Biochemist: What surface of the target, a bacterial GlcNAc-PI de-N-acetylase, does this minibinder cover?

Target: MSTIVSFHAHPDDECIVSGGTLAAAHAEGHRTVLVVATRGELGEVAPGVLEEGETLAERRTGELLDAARILGIDRVEFLGYLDSGVVGAESNEADGSFWSADPEAAAERLAAILDSEEPDVLTVYDDHGGYGHPDHIQVHRVGHRAAALSGVPRVLEVTMNRDHIRNLLGRKPADAVRRSVRGMLPKNRLGRQMLRKLKVYAGPFGSPEEIITHAIDVSAWLGAKRAAMAAHASQIPADSWFLQLPDDAFAAAFGTEWYIDPSSPRAAGDGFIDSIWR

Starting binder: MRLMLYFVLGLLDALIASILRDIYKKGASEQSEEDVEQVAKFFRNVFDFILLVATDGGVGSPEGKYFKEKFEKMLEKEVKKAEEKREKKRKAQ

Predicted structure:
């Protein structure tokens, strides 16, 4: 019996990046604890989804608890910070936002939970928070500091495998293909705005495969992972691209969960570690 | 190829949604409608090009027709969602 604490920024992050890991740990008889920094107050929601008088934070809390039940999570905790919003939003500096929180104070809140659970593994995010969301970066910073305060023996950074995603989208296109697509853009201010968006989505996110240490095969738990994703209905509606994937595409996208152990880099030519407990 | 086309659709969905959100952020106007038409034209051309490269026969092939239909439904959904959000903000004034 081992214990994992999985630390995330917003409700739904946990099932998308670690739902299979958490379901597998539960199925193997381990204790699973989920800590979420915010209640996702600044998420988008379609008109008419919320009931009269219901806040998005209330809805997302219920959805998270439903997802946690599906994944077999033993304990769910919130740190009590507010969603900071995307890079550059004014909400990044709002009182109570996770991004503006004193890192030491936030780490002390998390460390109190770590002290009570004495986990063998804490998971946080990689050092750029996936694609740079302020709250995801704070998870990385706060989580590592809290682990140092509590003496957690292993910290793993959940990441996306950049090379795997590139392979799913196809090989890097030839320069001629890229020039042809660029030539299709409107030759005006709109086209320049569109190009900036294309560059953001083509920019580096996740991590190069060579720095990734762990590849956790979660193919046996994709049913639980998909169901947990669907529980976040305000954020992942039934008609979303995520949930409309046929089984083989869903397995290709979500069947491996990737982690970095920053204390034990992988040597060139070595395979991945296939268990979070080593 | 089939897995690639599903993931390409997901990427295009996110891009289109982001671009349309920016267009309607400043309000509906004749220029906004023209901009939406230019965005739609661009992504149709890009997806037709992808299908030409990724399938035997492009848009005319059975696989091409299948994915083109999915693309067109996705594009229509994103345009409608952006218009509905803009209309709801206007009514709330």
């Amino acid at each position: 019996m081992s214990t994992i604490v999985s630390f995330h920024a917003h409700p739904d992050d946990e099932c998308i990046v670690s739902g299979g890991t958490l379901a597998a740990a539960h199925a193997e008889g381990h204790r699973t604890v989920l800590v979420v920094a915010t209640r996702g107050e600044l998420g988008e929601v379609a008109p008419g989804v919320l009931e009269e008088g219901e806040t998005l934070a209330e809805r997302r809390t219920g959805e998270l608890l439903d997802a946690a039940r599906i994944l077999g999570i033993d304990r769910v905790e919130f740190l009590g910070y507010l969603d900071s919003g995307v890079v550059g939003a004014e909400s990044n500096e709002a009182d109570g936002s996770f991004w503006s929180a004193d890192p030491e104070a936030a780490a002390e809140r998390l460390a109190a939970i770590l002290d009570s659970e004495e986990p063998d593994v804490l998971t946080v995010y990689d050092d750029h928070g996936g694609y740079g969301h302020p709250d995801h970066i704070q998870v990385h910073r706060v989580g590592h500091r809290a682990a140092a305060l509590s003496g957690v023996p292993r910290v793993l950074e959940v990441t996306m495998n950049r090379d795997h995603i590139r392979n799913l989208l196809g090989r890097k296109p030839a320069d001629a293909v890229r020039r042809s697509v660029r030539g299709m853009l409107p030759k005006n201010r709109l086209g320049r705005q569109m190009l900036r968006k294309l560059k953001v989505y083509a920019g580096p996110f996740g991590s190069p495969e060579e720095i990734i240490t762990h590849a956790i095969d979660v193919s046996a738990w994709l049913g639980a992972k998909r169901a947990a994703m669907a529980a976040h209905a305000s954020q992942i509606p039934a008609d979303s691209w995520f949930l409309q994937l046929p089984d083989d595409a869903f397995a290709a996208a979500f069947g491996t969960e990737w982690y970095i152990d920053p204390s034990s880099p992988r040597a060139a030519g070595d395979g991945f570690i296939d268990s979070i407990w080593r | 190829m089939r897995l690639m086309l599903y993931f390409v659709l997901g990427l295009l969905d996110a891009l289109i949604a982001s671009i349309l959100r920016d267009i309607y952020k400043k309000g509906a106007s004749e220029q906004s409608e023209e901009d939406v038409e230019q965005v739609a034209k661009f992504f149709r051309n890009v997806f037709d090009f992808i299908l030409l490269v990724a399938t035997d026969g492009g848009v005319g092939s059975p696989e091409g027709k299948y994915f083109k239909e999915k693309f067109e439904k996705m594009l229509e959904k994103e345009v409608k969602k952006a218009e509905e959000k803009r209309e709801k903000k206007r009514k709330a004034q």

Structural biologist: A largely hydrophobic face of helices and loops, including L169, M194, Y201 and W241, bordered by charged E44, K197 and D248. All structures and outcomes here are computed, not measured.

Biochemist: Call the best binder so far the template. What does mutating it with V8I+A14M+S18D+K85M do?

Structural biologist: Binder S18 hydrogen-bonds to target K197, and K85 pairs with target E44. Computed binding goes up, making this variant the template. The E44 pairing goes, but D18 forms a salt bridge with K197 and a hydrogen bond to target Y201, a plausible contribution among four simultaneous changes.

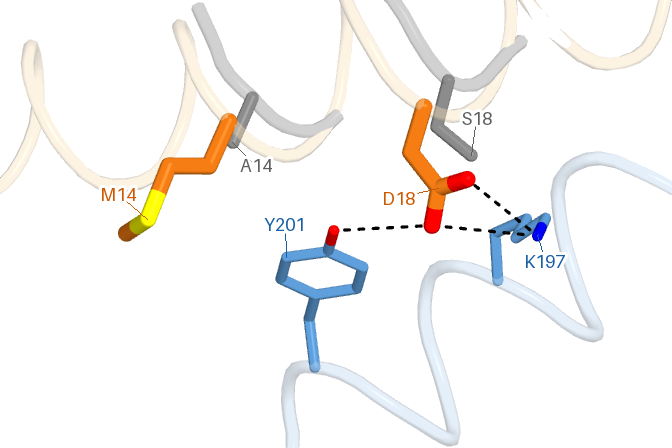
S18D and A14M beside target K197 and Y201, with old side chains gray, new ones orange and target residues blue. The close-ups each come from a single predicted structure, whose polar contacts are dashed; the text follows the consensus of the predictions, so the two can differ.

Biochemist: What about F7I+D18Y+F42I+M85L?

Structural biologist: Binder F7 nestles among target L168, W241, A249, A252 and A253; F42 among target V181, M184, L185, M194 and L198. The variant is predicted to bind far worse. Both isoleucines lose most of those partners, probably being too small, and Y18 forfeits the salt bridge.

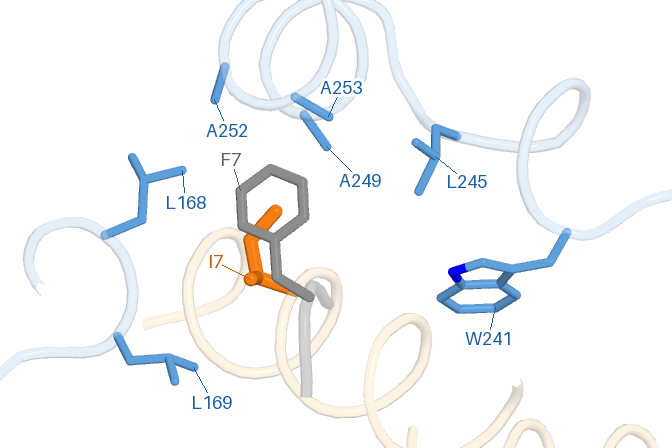
F7I amid target L168, L169, W241 and A249.

Biochemist: And M4I+I19V+F42L+K77Q?

Structural biologist: Binder M4 rests on target L169 and G170, while I19 and F42 share target M194. Computed binding drops sharply. No reliable placement emerges, so poorer hydrophobic filling is only a guess.

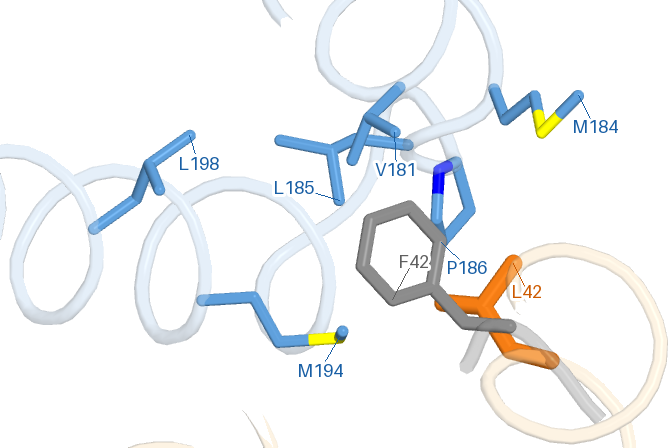
F42L near target V181, M184, M194 and L198.

Biochemist: How does D13E+K26R+F42Y+N45D fare?

Structural biologist: Of these, only F42 makes substantial contact. Computed binding goes down. Y42 hydrogen-bonds to target V181's backbone but leaves L198, suggesting that a hydroxyl suits this greasy patch poorly.

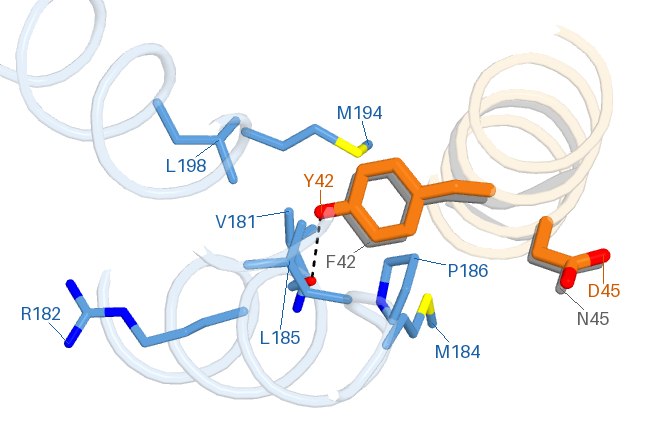
F42Y and N45D near target V181, M184 and L198.

Biochemist: What happens with R2Q+D18E+V46R+E84K?

Structural biologist: Binder R2 pairs with target D248, and V46 grazes target V181 and M184. This is predicted to bind much worse. Its position is too uncertain to read contacts, though removing a charge pair and putting arginine near hydrophobic residues could both hurt.

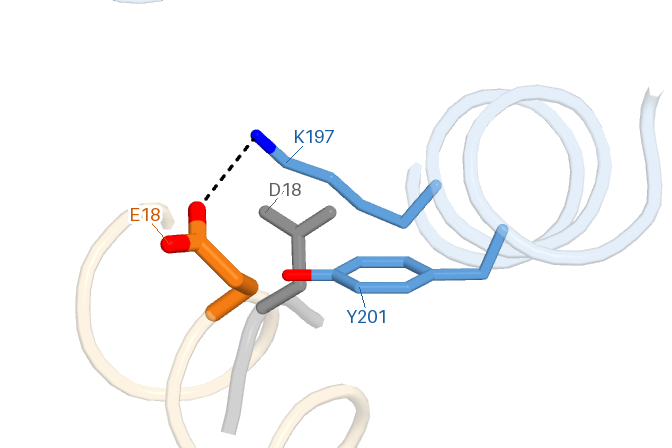
D18E beside target K197 and Y201.

Biochemist: And M14I+L15Y+R21Y+E84N?

Structural biologist: Binder L15 lies against target K197, L198 and Y201, R21 pairs with target E44, and E84 touches target P47. Computed binding falls steeply. Y15 loses K197, Y21 cannot form the salt bridge, and N84 leaves P47; the losses may add up.

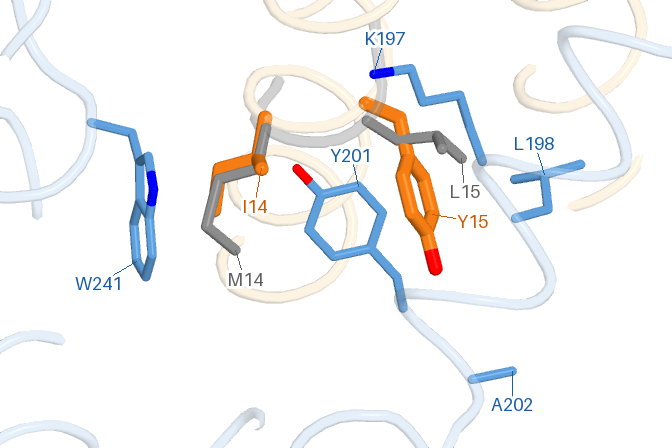
L15Y and M14I near target K197, L198, Y201 and W241.

Biochemist: What of M4L+R21K+K26A+V46A?

Structural biologist: Binder M4 spans target L169 and G170, and R21 holds target E44. Predicted binding is far worse. K21 keeps the salt bridge, but L4 loses G170 and binder F7 loses target L168 and A249, pointing to disturbed packing.

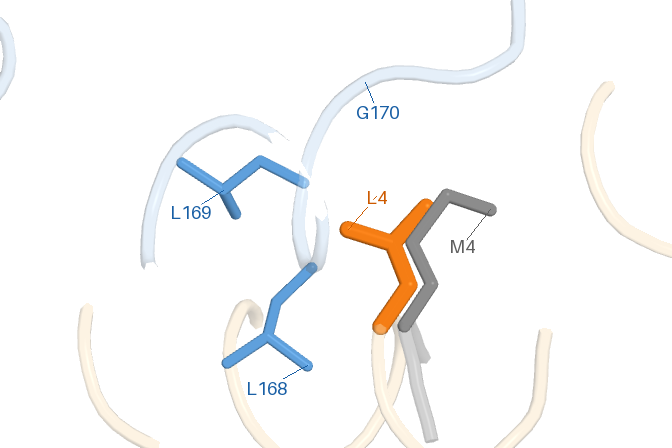
M4L beside target L168, L169 and G170.

Biochemist: How about D18S+I19L+D35E+E84D?

Structural biologist: Binder D18 engages target K197 and Y201, with I19 on target M194. Computed binding goes down. L19 and E35 keep their partners, so likelier causes are neutral S18 lacking the salt bridge and Y201 hydrogen bond, and shorter D84 missing target P47.

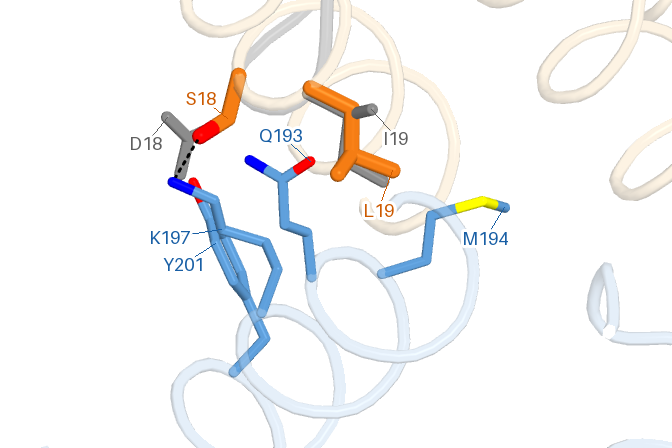
D18S and I19L near target M194, K197 and Y201.

Biochemist: And D18E+R21N+K26T+E84M?

Structural biologist: Binder D18 and R21 pair with target K197 and E44, respectively. The variant is predicted to bind worse. E18 preserves aspartate's interactions, whereas N21 only brushes E44, which may account for the decline.

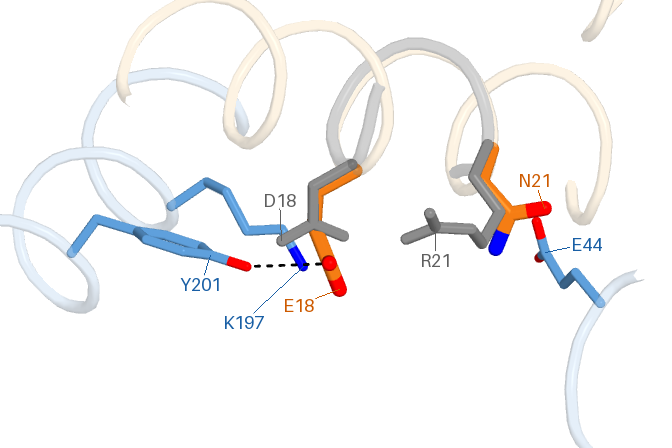
D18E and R21N with target E44, K197 and Y201.

Biochemist: What does F7L+G10S+D13E+M14A do?

Structural biologist: Binder F7 sits against target W241, which G10 and D13 skim. Computed binding goes down a long way. S10 gains target W241 and F242, but L7 retains only L168, and binder R2 loses its salt bridge. The added packing apparently cannot compensate.

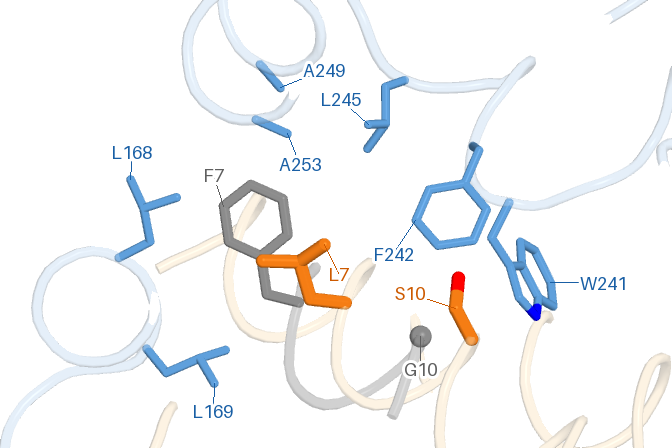
F7L and G10S near target L168, W241 and F242.

Biochemist: And M14P+D18S+F49L+K77R?

Structural biologist: Binder D18 pairs with target K197, F49 covers target V177, S180 and M184, and K77 hydrogen-bonds to target D239's backbone. Predicted binding is worse. S18 lacks the salt bridge, L49 keeps only M184, and R77 hardly reaches D239. Proline may also strain the first helix.

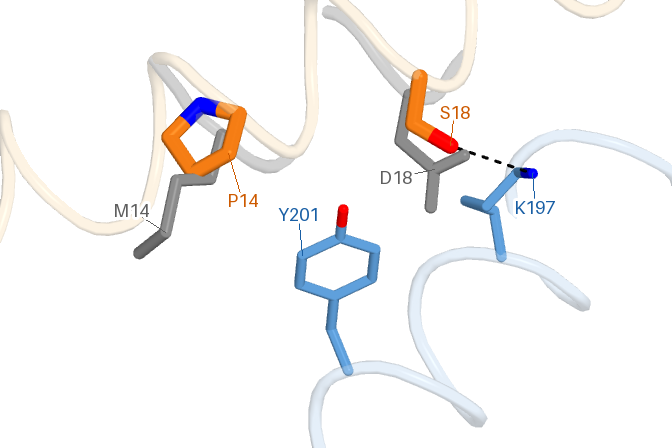
D18S and M14P beside target K197 and Y201.

Biochemist: What about Y6F+F7Y+M14Y+D35R?

Structural biologist: Binder Y6 has a backbone hydrogen bond with target W241, which F7 also touches. Computed binding falls heavily. Both contacts vanish, although Y7 hydrogen-bonds to target A249's backbone and Y14 reaches W241. Aromatic character alone seems insufficient at positions 6 and 7.

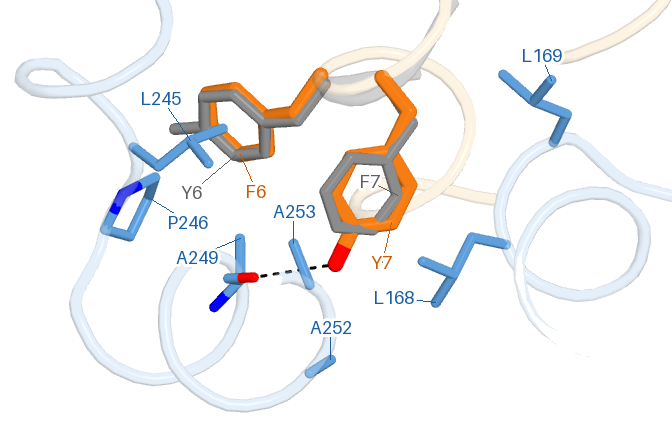
F7Y and Y6F near target L168, L245, P246 and A249.

Biochemist: How does M4L+M14T+V46A+A54V fare?

Structural biologist: The main contact here is M4's, with target L169 and G170. This is predicted to bind far worse. L4 again loses G170, and binder F7 loses target A249 and A252. Both variants containing M4L+V46A thus loosen F7, though either mutation could be responsible.

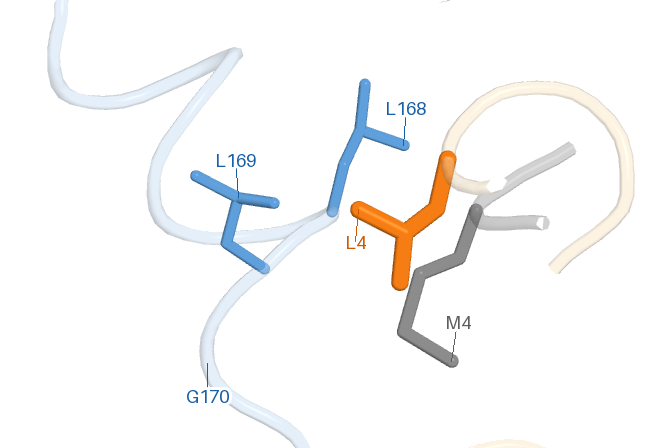
M4L against target L168, L169 and G170.

Biochemist: And M4L+F7V+L11F+Q38E?

Structural biologist: Binder F7 occupies its pocket, and L11 spans target L169 and Y201. Computed binding goes down greatly. V7 makes no lasting contact, F11 loses L169, and binder R2's salt bridge breaks. An underfilled pocket probably contributes.

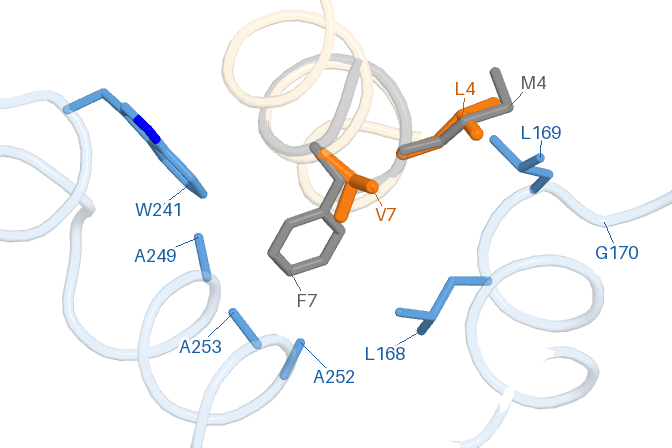
F7V and M4L near target L168, L169, W241 and A249.

Biochemist: What happens with F49L+K77R+K81Y+K88A?

Structural biologist: Binder F49 covers target V177, S180 and M184, K77 bonds to target D239, K81 has no stable partner, and K88 grazes target P47. Computed binding goes up, and this becomes the template. Y81 hydrogen-bonds to target E44 and leans on target A46, A88 settles against P47, and R77 adds packing with D239, while L49 loses S180. F49L+K77R also appeared in a losing variant, so the new contacts from Y81 and A88 are a tempting explanation, though none is isolated.

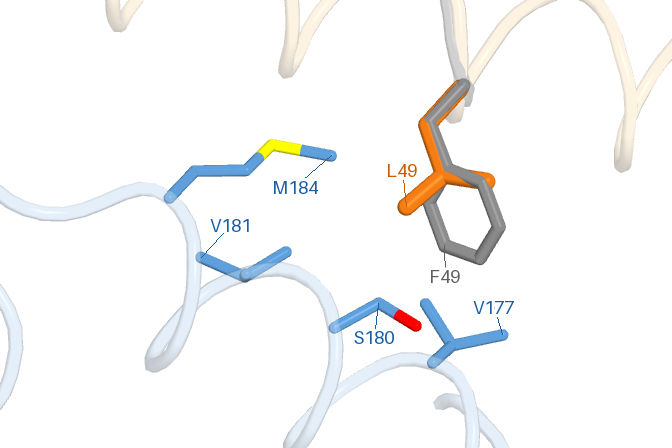
F49L beside target V177, S180, V181 and M184.

Biochemist: And I8G+I19K+R77K+Y81K?

Structural biologist: Binder I19 lies on target M194 and K197, and Y81 holds the target's E44 loop. The variant is predicted to bind far worse, with no dependable arrangement to inspect. Lysine may be repelled by K197, and glycine may weaken the helix.

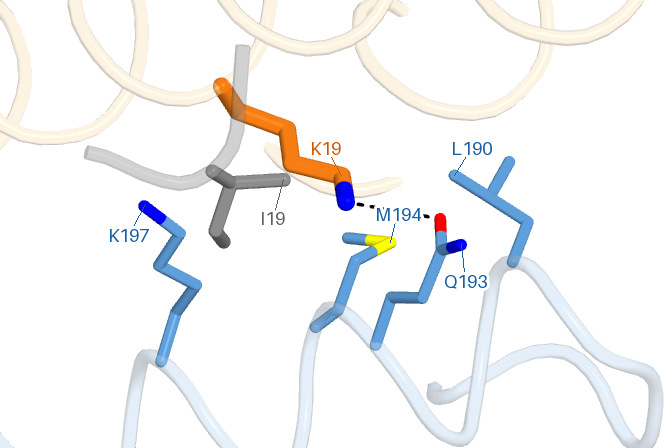
I19K near target L190, M194 and K197.

Biochemist: Which design comes out best?

Structural biologist: The one carrying V8I+A14M+S18D+K85M and F49L+K77R+K81Y+K88A. It is predicted to bind far better than the start, with a confidently modelled interface.

Final binder: MRLMLYFILGLLDMLIADILRDIYKKGASEQSEEDVEQVAKFFRNVFDLILLVATDGGVGSPEGKYFKEKFEKMLEREVKYAEEMREAKRKAQ

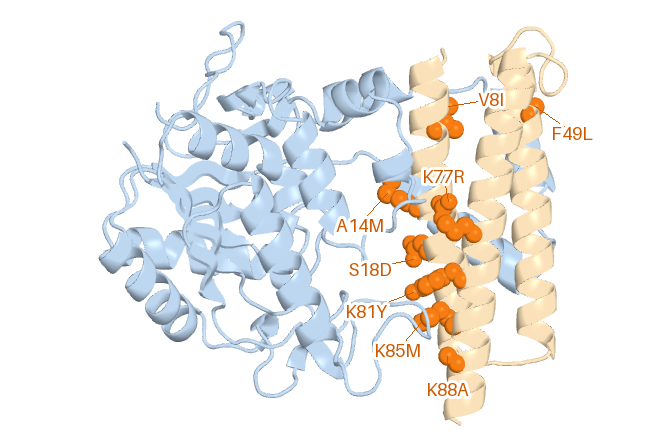
The final complex, with the target pale blue, the binder pale orange and side chains differing from the start as orange spheres.

Biochemist: So what does this target want?

Structural biologist: The predictions favor phenylalanine at binder positions 7 and 42, each filling a hydrophobic patch, supported by M4, Y6 and aliphatic L11, L15 and I19. Around them, they favor complementary charges: acids at 18 and 22 for target K197, and positive side chains at 2 and 21 for target D248 and E44. On the third helix, R77, Y81 and A88 suit the target's loops.

They disfavor aliphatic residues or tyrosine at 7 and 42, branched replacements for M4, positive charges at 19 or 46, and losing the salt bridges at 18 and 21. Because mutations always come in groups, each single-position preference remains an inference.